# A minibinder for an insect deoxynucleoside kinase

A proline just ahead of a β-strand is the landmark of this site on a deoxynucleoside kinase from Neoptera. Its ring offers a small nonpolar surface, beside which the strand exposes backbone groups for hydrogen bonding. All structures and binding effects described here are computed predictions, not experimental measurements.

Target sequence: MILNWIFLHNFNMIRSTAHWLNKRVMAGAVSVKPFTVFVEGNIGSGKTTFLNHFARPDVDLLSEPVDMWRNVEGHNLLGLMYENPSRWGLTFQTYVQLTMLDLHTRTSTHPVKMMERSIYSARYCFVENLAREELMPAADYVVLDEWFKWITSHFHIGGDLIVYLRTCPEVVFERMKARAREEESCVPLEYLRKLHKLHEDWLLNQTKFCCPAPVMVLDANRDLSEMEEEFRKCEPIFSAALQKT

Starting binder sequence: MLEDLLDSDADLAGLVWQPTGEKEKLVFTIFVLKRFLRRNEDDDDDDDDNERKANVRRRIAKLKEKLKKL

Predicted starting complex, target first:
């Protein structure tokens, strides 16, 4: 907070920032939240490419914390989950909920906050798939669902926009193989098809789960190097939210 | 139908959009920005927050004028 003071460039900005910071401390951190975007999509849909396209100083980019999941005091929970989901699914998904909640609740001084996925996709797509495929004991699913409901009712973690990178499973399968994550090396196309259906049912059809924000659908089937035109469709929304007088 | 969303105060968090035309993009953008303002209407009154909200309101007004011309 003091460091942000040092980097200000003009008198009005300095005065406004100092007043704003003082008010937040006294009010207990309830203030105008950044415009919050959840970038959603299947494994391999191009979420990281989308985030990198919007890398700029006024956007707080929060990547999915996969490296944290790979090393929890020396334990690779992501790897354990793929090896034996009935044993490790609850352990892994509880940690996913914790780390994603930390990202959701993290204070940001940027006008825009952009998250790679959310606690909602973790519950509605990944936990849901484990339960439907009978890869998770029913009691474990109930506990994860109870935690999710408690979290979403006790924290102000809704968003302003969901960007759905809609990609067919065959395209994500080829992209996933190319990015070479070891834990995902044996993921079959059928798993990606099931996850795709869950994203479609949640983000487009809304057959079981509600969305926490309006959804903008982008076609992410093209070569990632050619998707810049599709990504630019979001610029008018972000441009309005980023502007300061 | 699309214009009816602009007059609604309802929180349509589940609105799904694949905008293909200029009119549809304007309506969606206006809806998202109005929803952002509603989600922040009970915040404090500091100058920086008020300036951001005022800027968003001006943007909504410009977008509504552009929409009327379509």
């Amino acid at each position: 907070m003091i460091l942000n003071w040092i980097f200000l460039h003009n008198f009005n900005m300095i005065r406004s920032t100092a007043h704003w910071l003082n008010k937040r401390v006294m009010a207990g951190a309830v203030s105008v939240k950044p415009f919050t975007v959840f970038v959603e999509g299947n494994i391999g849909s191009g979420k990281t490419t989308f985030l990198n396209h919007f890398a700029r100083p006024d956007v707080d980019l929060l990547s999915e914390p996969v490296d944290m999941w790979r090393n929890v005091e020396g334990h690779n929970l992501l790897g354990l989950m793929y090896e034996n989901p009935s044993r490790w699914g609850l352990t892994f998904q509880t940690y996913v909920q914790l780390t994603m909640l930390d990202l959701h609740t993290r204070t940001s001084t940027h006008p825009v906050k952009m998250m790679e996925r959310s606690i909602y996709s973790a519950r509605y797509c990944f936990v849901e798939n484990l339960a439907r495929e009978e890869l998770m004991p029913a009691a474990d699913y109930v506990v994860l669902d109870e935690w999710f409901k408690w979290i979403t009712s006790h924290f102000h973690i809704g968003g302003d926009l969901i960007v759905y990178l809609r990609t067919c499973p065959e395209v994500v399968f080829e992209r996933m193989k190319a990015r070479a994550r070891e834990e995902e090396s044996c993921v079959p196309l059928e798993y990606l098809r099931k996850l795709h259906k869950l994203h479609e049912d949640w983000l487009l059809n809304q057959t079981k789960f509600c969305c926490p924000a309006p959804v903008m659908v982008l076609d992410a089937n093209r070569d990632l190097s050619e998707m810049e035109e599709e990504f630019r469709k979001c610029e008018p929304i972000f441009s309005a939210a980023l502007q300061k007088t | 139908m699309l214009e009816d969303l602009l007059d609604s105060d309802a929180d349509l968090a589940g609105l799904v959009w694949q905008p293909t035309g200029e009119k549809e993009k304007l309506v969606f953008t206006i809806f998202v920005l109005k929803r952002f303002l509603r989600r922040n209407e009970d915040d404090d009154d500091d100058d920086d927050d008020n300036e951001r909200k005022a800027n968003v309101r001006r943007r909504i007004a410009k977008l509504k004028e552009k929409l009327k011309k379509l």

The proline is target P214. In the 70-residue starting binder, a loop pairs through L15 and W17 with the backbone of target V215 and V217. The binder's second helix covers target F35, L161, P214 and I237, and its third lies along target P111 and A240. Each trial mutates the baseline, the best design so far.

## The two helices and the pairing loop

Trial 1 combines L33T, F36D and R52L, and the variant is far less likely to bind, by the model. In the baseline, binder L33 packs on target A240, binder F36 on target F35 and D160, and binder R52 hydrogen-bonds to the backbone of target P111. The variant has no reliable pose. An aspartate beside target D160 could be repelled, but any of the three mutations may be responsible.

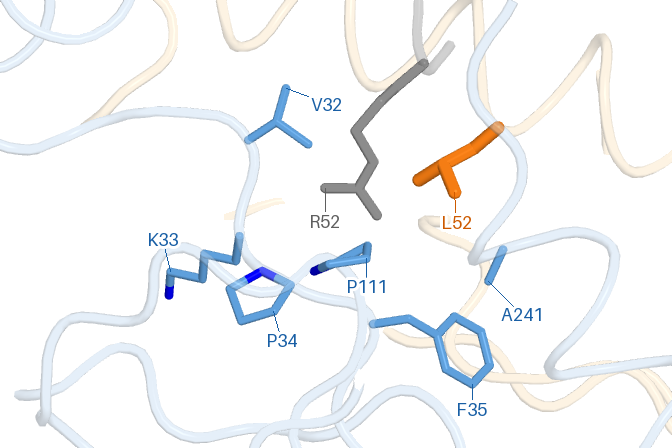
R52L near target V32 and P111, with the variant laid onto the earlier pose, the old side chain gray, the new one orange and target residues blue. These views use one predicted model apiece and draw its polar contacts as dashes; a bond that most other predictions lack is treated as absent in the text.

With V32M, N40W and R59N, trial 2 is inferior by the score. Binder M32 reaches beyond target F35 and P214 to L161 and I237, while binder F28 and F31 lose contact with that proline. Binder W40 gives up a hydrogen bond to the target K33 backbone, and N59 gains one to that of target A240. The longer methionine may displace its neighbours, although its effect is not isolated.

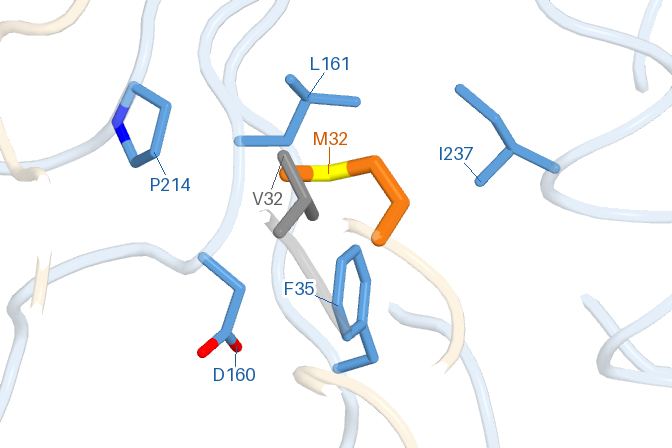
V32M among target F35, L161, P214 and I237.

Trial 3 introduces G14S, P19V and V56I, and the model finds binding much less likely. The baseline's G14 backbone bonds to target Q206, its P19 rests on target M216, and its V56 only grazes target A240. No dependable pose emerges. Glycine permits unusual backbone angles and proline restricts them, so replacing both may disturb the shape of the pairing loop.

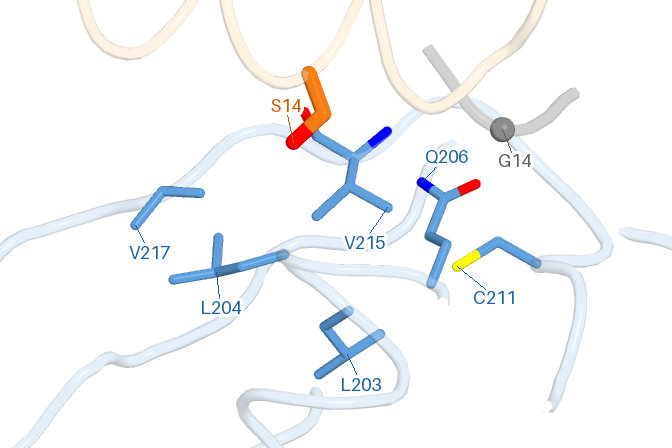
G14S near target L204 and Q206, with the variant laid onto the earlier pose.

F36Y and D49N, in trial 4, leave the score about level. The tyrosine keeps the ring's packing on target F35 and D160 and adds a hydrogen bond to the target K33 backbone. Binder N49 largely withdraws from target V32. The extra bond brings no net advantage, and the starting design remains the baseline.

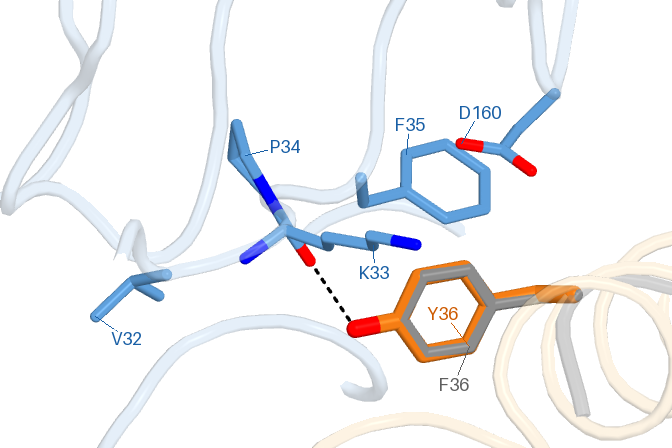
F36Y beside target K33, F35 and D160.

Trial 5 pairs F28L with R35G and is about as likely to bind as the baseline, by the model. The leucine retains target M216 and I237 but no longer reaches L161, P214 or V215. The glycine forfeits the arginine's hydrogen bonds to the backbone of target G159 and P212. Those contacts appear dispensable, or are offset by new ones from binder G14 and R39.

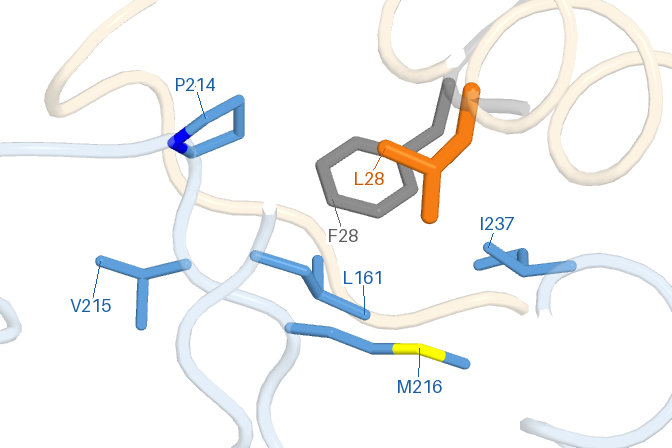
F28L near target L161, P214, M216 and I237.

In trial 6, A13F and D46N make no appreciable difference to the score. Binder position 13 exchanges contact with target A213 for packing on C211 and P212, and the previously unengaged position 46 bonds to the target A29 backbone. These peripheral contacts seem to add little, and neither mutation is kept.

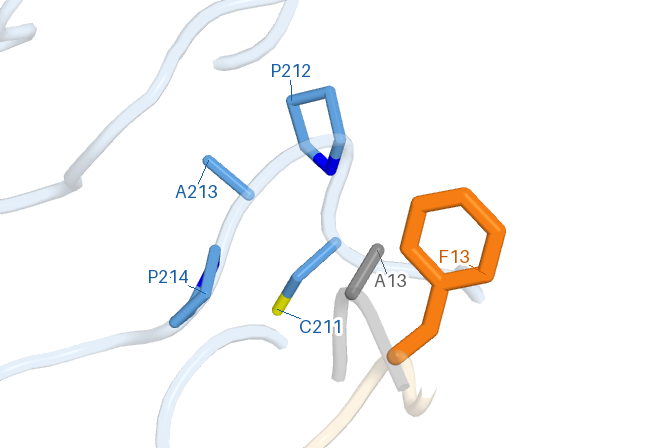
A13F beside target C211, P212 and A213.

Trial 7, carrying A13I, P19N and R39M, is greatly inferior by the score. The mutations replace an alanine against target A213, the proline against target M216, and an arginine salt-bridged to target D160. Methionine cannot supply that charge, and asparagine lacks proline's rigidity. Either loss could matter, but the model places the variant too uncertainly to say.

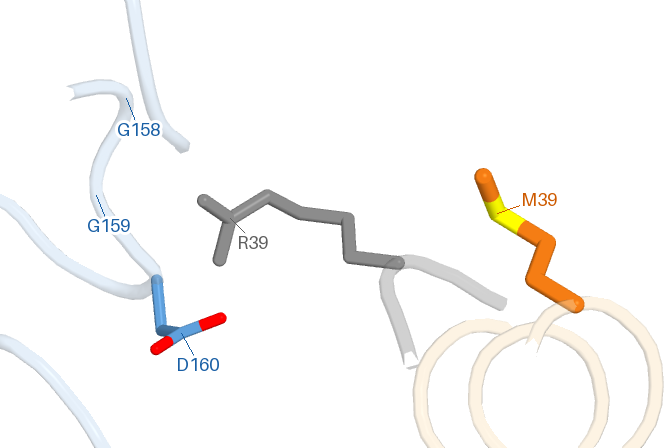
R39M near target G158, G159 and D160, with the variant laid onto the earlier pose.

V16M, R35L and F36H make the design of trial 8 far less likely to bind, by the model, which again finds no credible pose. Binder V16 had packed on target L204, and its branched side chain favors an extended backbone. Since losing binder R35 is tolerated in trial 5, suspicion leans toward the methionine or the more polar histidine against target F35, without clearing the leucine.

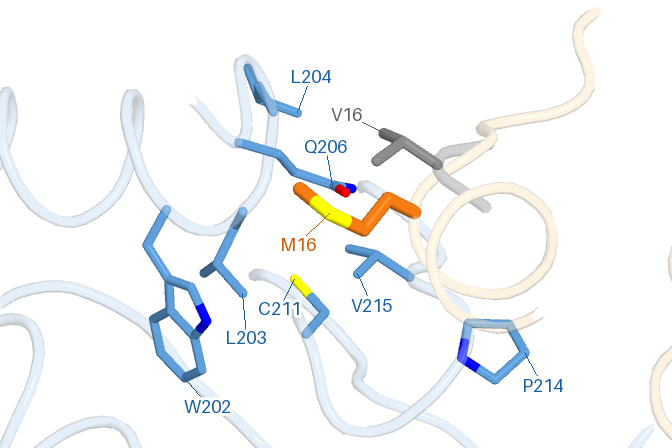
V16M near target L203, L204 and V215, with the variant laid onto the earlier pose.

## The flanks of the nonpolar patch

Trial 9 makes D43F, R52N and N55V, with essentially no change in the score. Binder F43 finds no steady partner, N52 loses the arginine's packing and hydrogen bond at target P111, and V55 packs on target Q243 and K244. The arginine's bond therefore seems optional here. The baseline still stands.

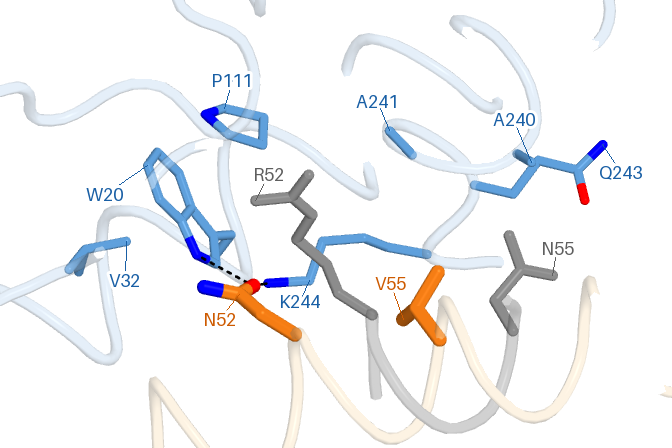
R52N and N55V near target V32, P111, Q243 and K244.

Trial 10 brings F31V and R59H, and the result is more likely to bind, by the model. Binder V31 loses the phenylalanine's contact with target P214. Binder H59 keeps the arginine's packing on target A240 and adds packing and a hydrogen bond with Q243. The benefit could come from that bond or from less bulk beside the proline. Both mutations enter the new baseline.

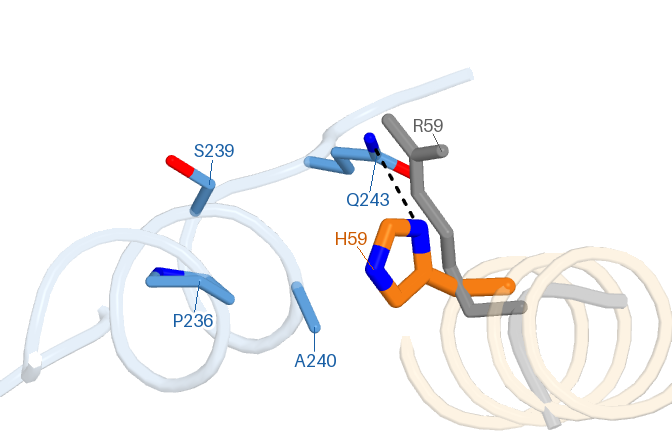
R59H beside target A240 and Q243.

For N40H and H59Q, in trial 11, the score is comparable to that of this new baseline. Binder H40 only brushes target K33, on which the asparagine packed, and Q59 keeps target A240 while losing Q243. The histidine's hydrogen bond thus appears unnecessary. Neither mutation is retained.

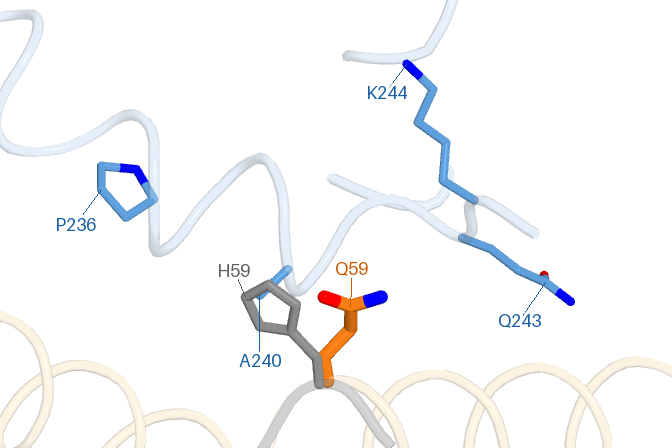
H59Q near target A240 and Q243.

Trial 12 tests L12H, N40H and N55D and is neither superior nor inferior by the score. Binder H12, like the leucine, hardly meets target P214, and H40 preserves packing on target K33. Binder D55 loses contact with target K244 and T245, suggesting that this edge contributes little.

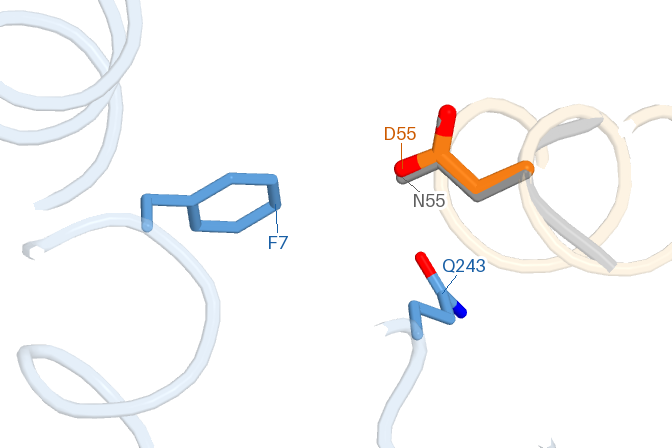
N55D near target Q243, with the old binder laid onto the new pose.

After Q18E and F36Y in trial 13, the modelled likelihood of binding hardly moves. Binder E18 still packs on target V217 and adds a salt bridge to R166. Binder Y36 again bonds to the target K33 backbone, while binder R52 loses its own bond there. One donor may simply replace another, and exposed salt bridges often gain little in competition with water.

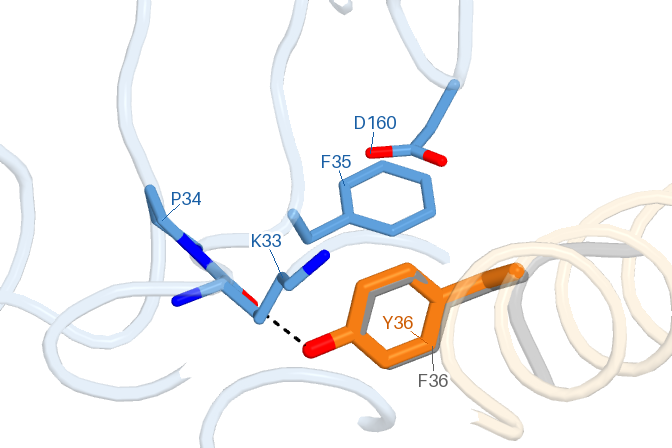
F36Y with target K33, P34, F35 and D160.

Trial 14 combines N50A with H59R and ties with the baseline, or nearly so, by the score. Binder position 50 makes no lasting contact in either form, and the restored arginine keeps target A240 but releases Q243. This reversal points tentatively to F31V as the more useful mutation of trial 10. The baseline keeps its histidine.

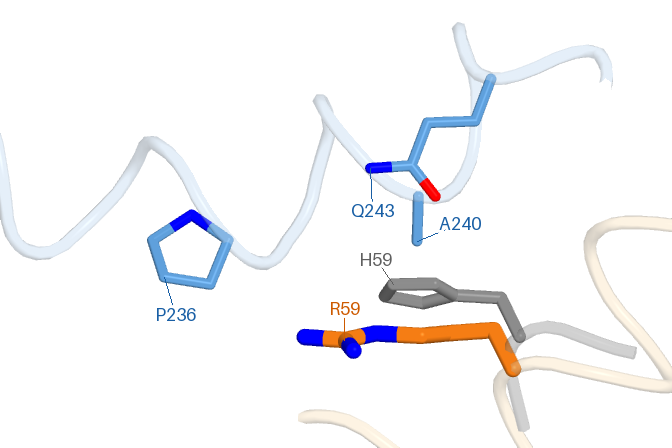
H59R near target P236, A240 and Q243.

R35H, E41A and H59E leave trial 15 about equally likely to bind, by the model. Binder H35 preserves the backbone bonds to target G159 and P212 and adds packing on D160 and A213. Position 41 stays off the target, while binder E59 packs on target A240 and Q243 without the hydrogen bond. Position 59 apparently accepts either charge. None of the three is adopted.

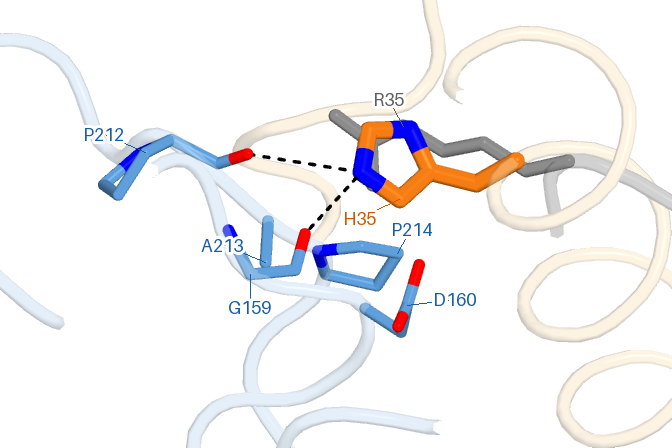
R35H among target G159, D160, P212 and P214.

## The strand edge and its surroundings

Trial 16 joins W17Y, R35Q and H59Q, and the design is superior by the score. Binder Y17 maintains the backbone pairing with target V215 and V217 and newly packs on M216. Binder Q35 gives up the arginine's hydrogen bonds, while Q59 still lies on target A240 and Q243. Elsewhere, binder L12 settles on target P214 and binder K25 on target P236. The smaller aromatic ring may fit the strand more closely, but no variant isolates it. All three mutations are carried forward.

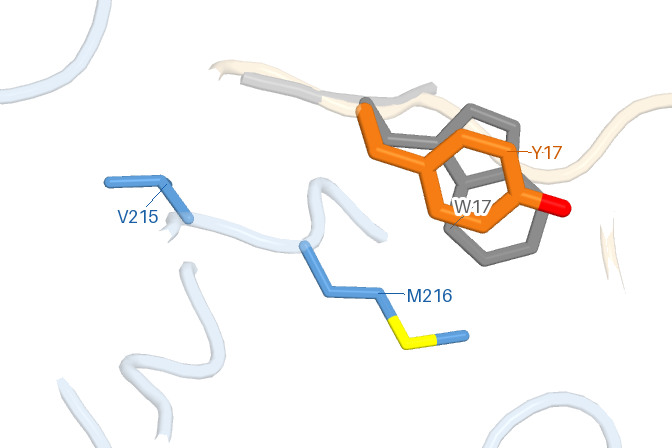
W17Y beside target V215 and M216.

With G14L, R52V and R58Q in trial 17, binding becomes much less likely, by the model. Binder L14 merely packs on target Q206, losing the glycine's backbone bonds to Q206 and A213. Binder V52 trades the bond to target P111 for contact with target V32, and position 58 remains marginal. Trial 3 also removes the glycine, which supports, without proving, a need for it in this loop.

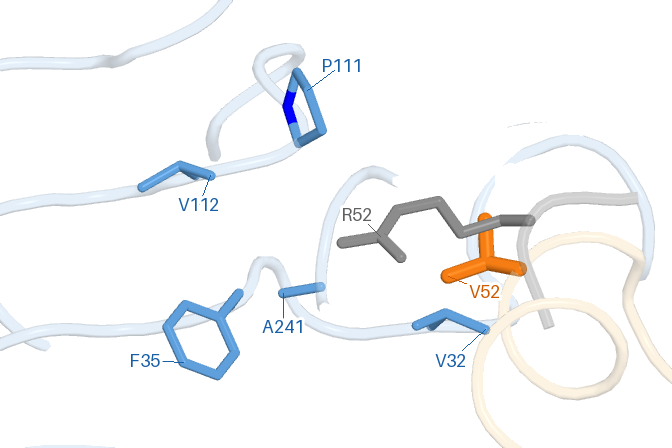
R52V near target V32, F35 and P111.

Trial 18 applies L12H and F36Y and proves inferior by the score. Binder H12 loses most of the leucine's contact with target P214. Binder Y36 bonds to the target K33 backbone but leaves P34, and binder R39 loses its bond to target G159. Both mutations appear in earlier neutral trials, so their cost may depend on context: in this baseline, binder L12 and F36 have more packing to lose.

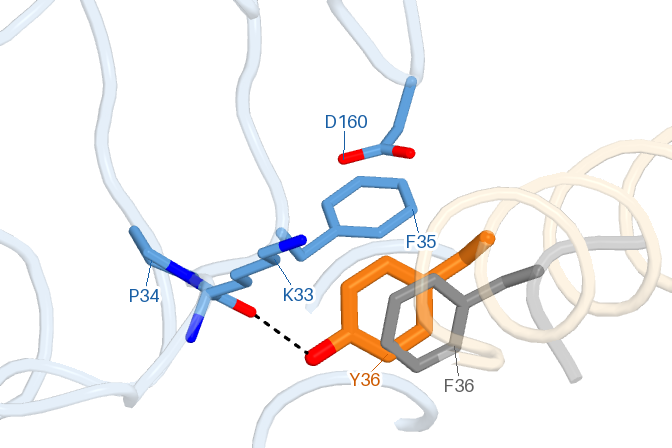
F36Y near target K33, P34, F35 and D160.

## What the target asks of a binder

The best design is that of trial 16. It carries W17Y, F31V, R35Q and R59Q, has a confidently predicted interface, and is far more likely to bind than the starting design, by the model.

Final binder sequence: MLEDLLDSDADLAGLVYQPTGEKEKLVFTIVVLKQFLRRNEDDDDDDDDNERKANVRRQIAKLKEKLKKL

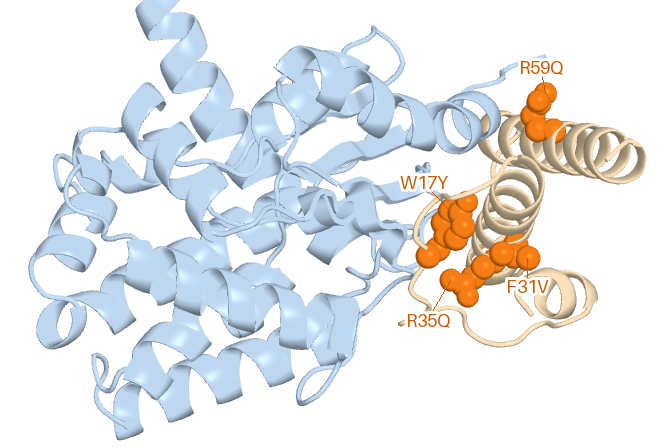
The final complex, with the target pale blue, the binder pale orange and side chains that differ from the start as orange spheres.

The predictions favor a loop that pairs with target V215 and V217 through binder positions 15 and 17, with tyrosine at 17 against target M216. They favor keeping binder G14, V16 and P19, whose replacements occur only in large losses, though always alongside other mutations. Leucine suits binder position 12, against target P214.

On the second helix, the favored surface is nonpolar and moderate in bulk: phenylalanine or leucine at 28 against target M216 and I237, valine at 31 and 32, leucine at 33 against target A240, and phenylalanine at 36 against target F35. Binder R39 provides the positive charge for target D160. Binder positions 35 and 59 accept varied side chains, with glutamine at both in the best design.

With the same caution about combined mutations, the predictions argue against aspartate or histidine at binder position 36, methionine at 32 together with tryptophan at 40, and leucine or valine at 52, where arginine and asparagine are tolerated. Added polar contacts at the rim seldom improve the prediction, so the strand pairing and the adjacent nonpolar patch appear to deserve priority.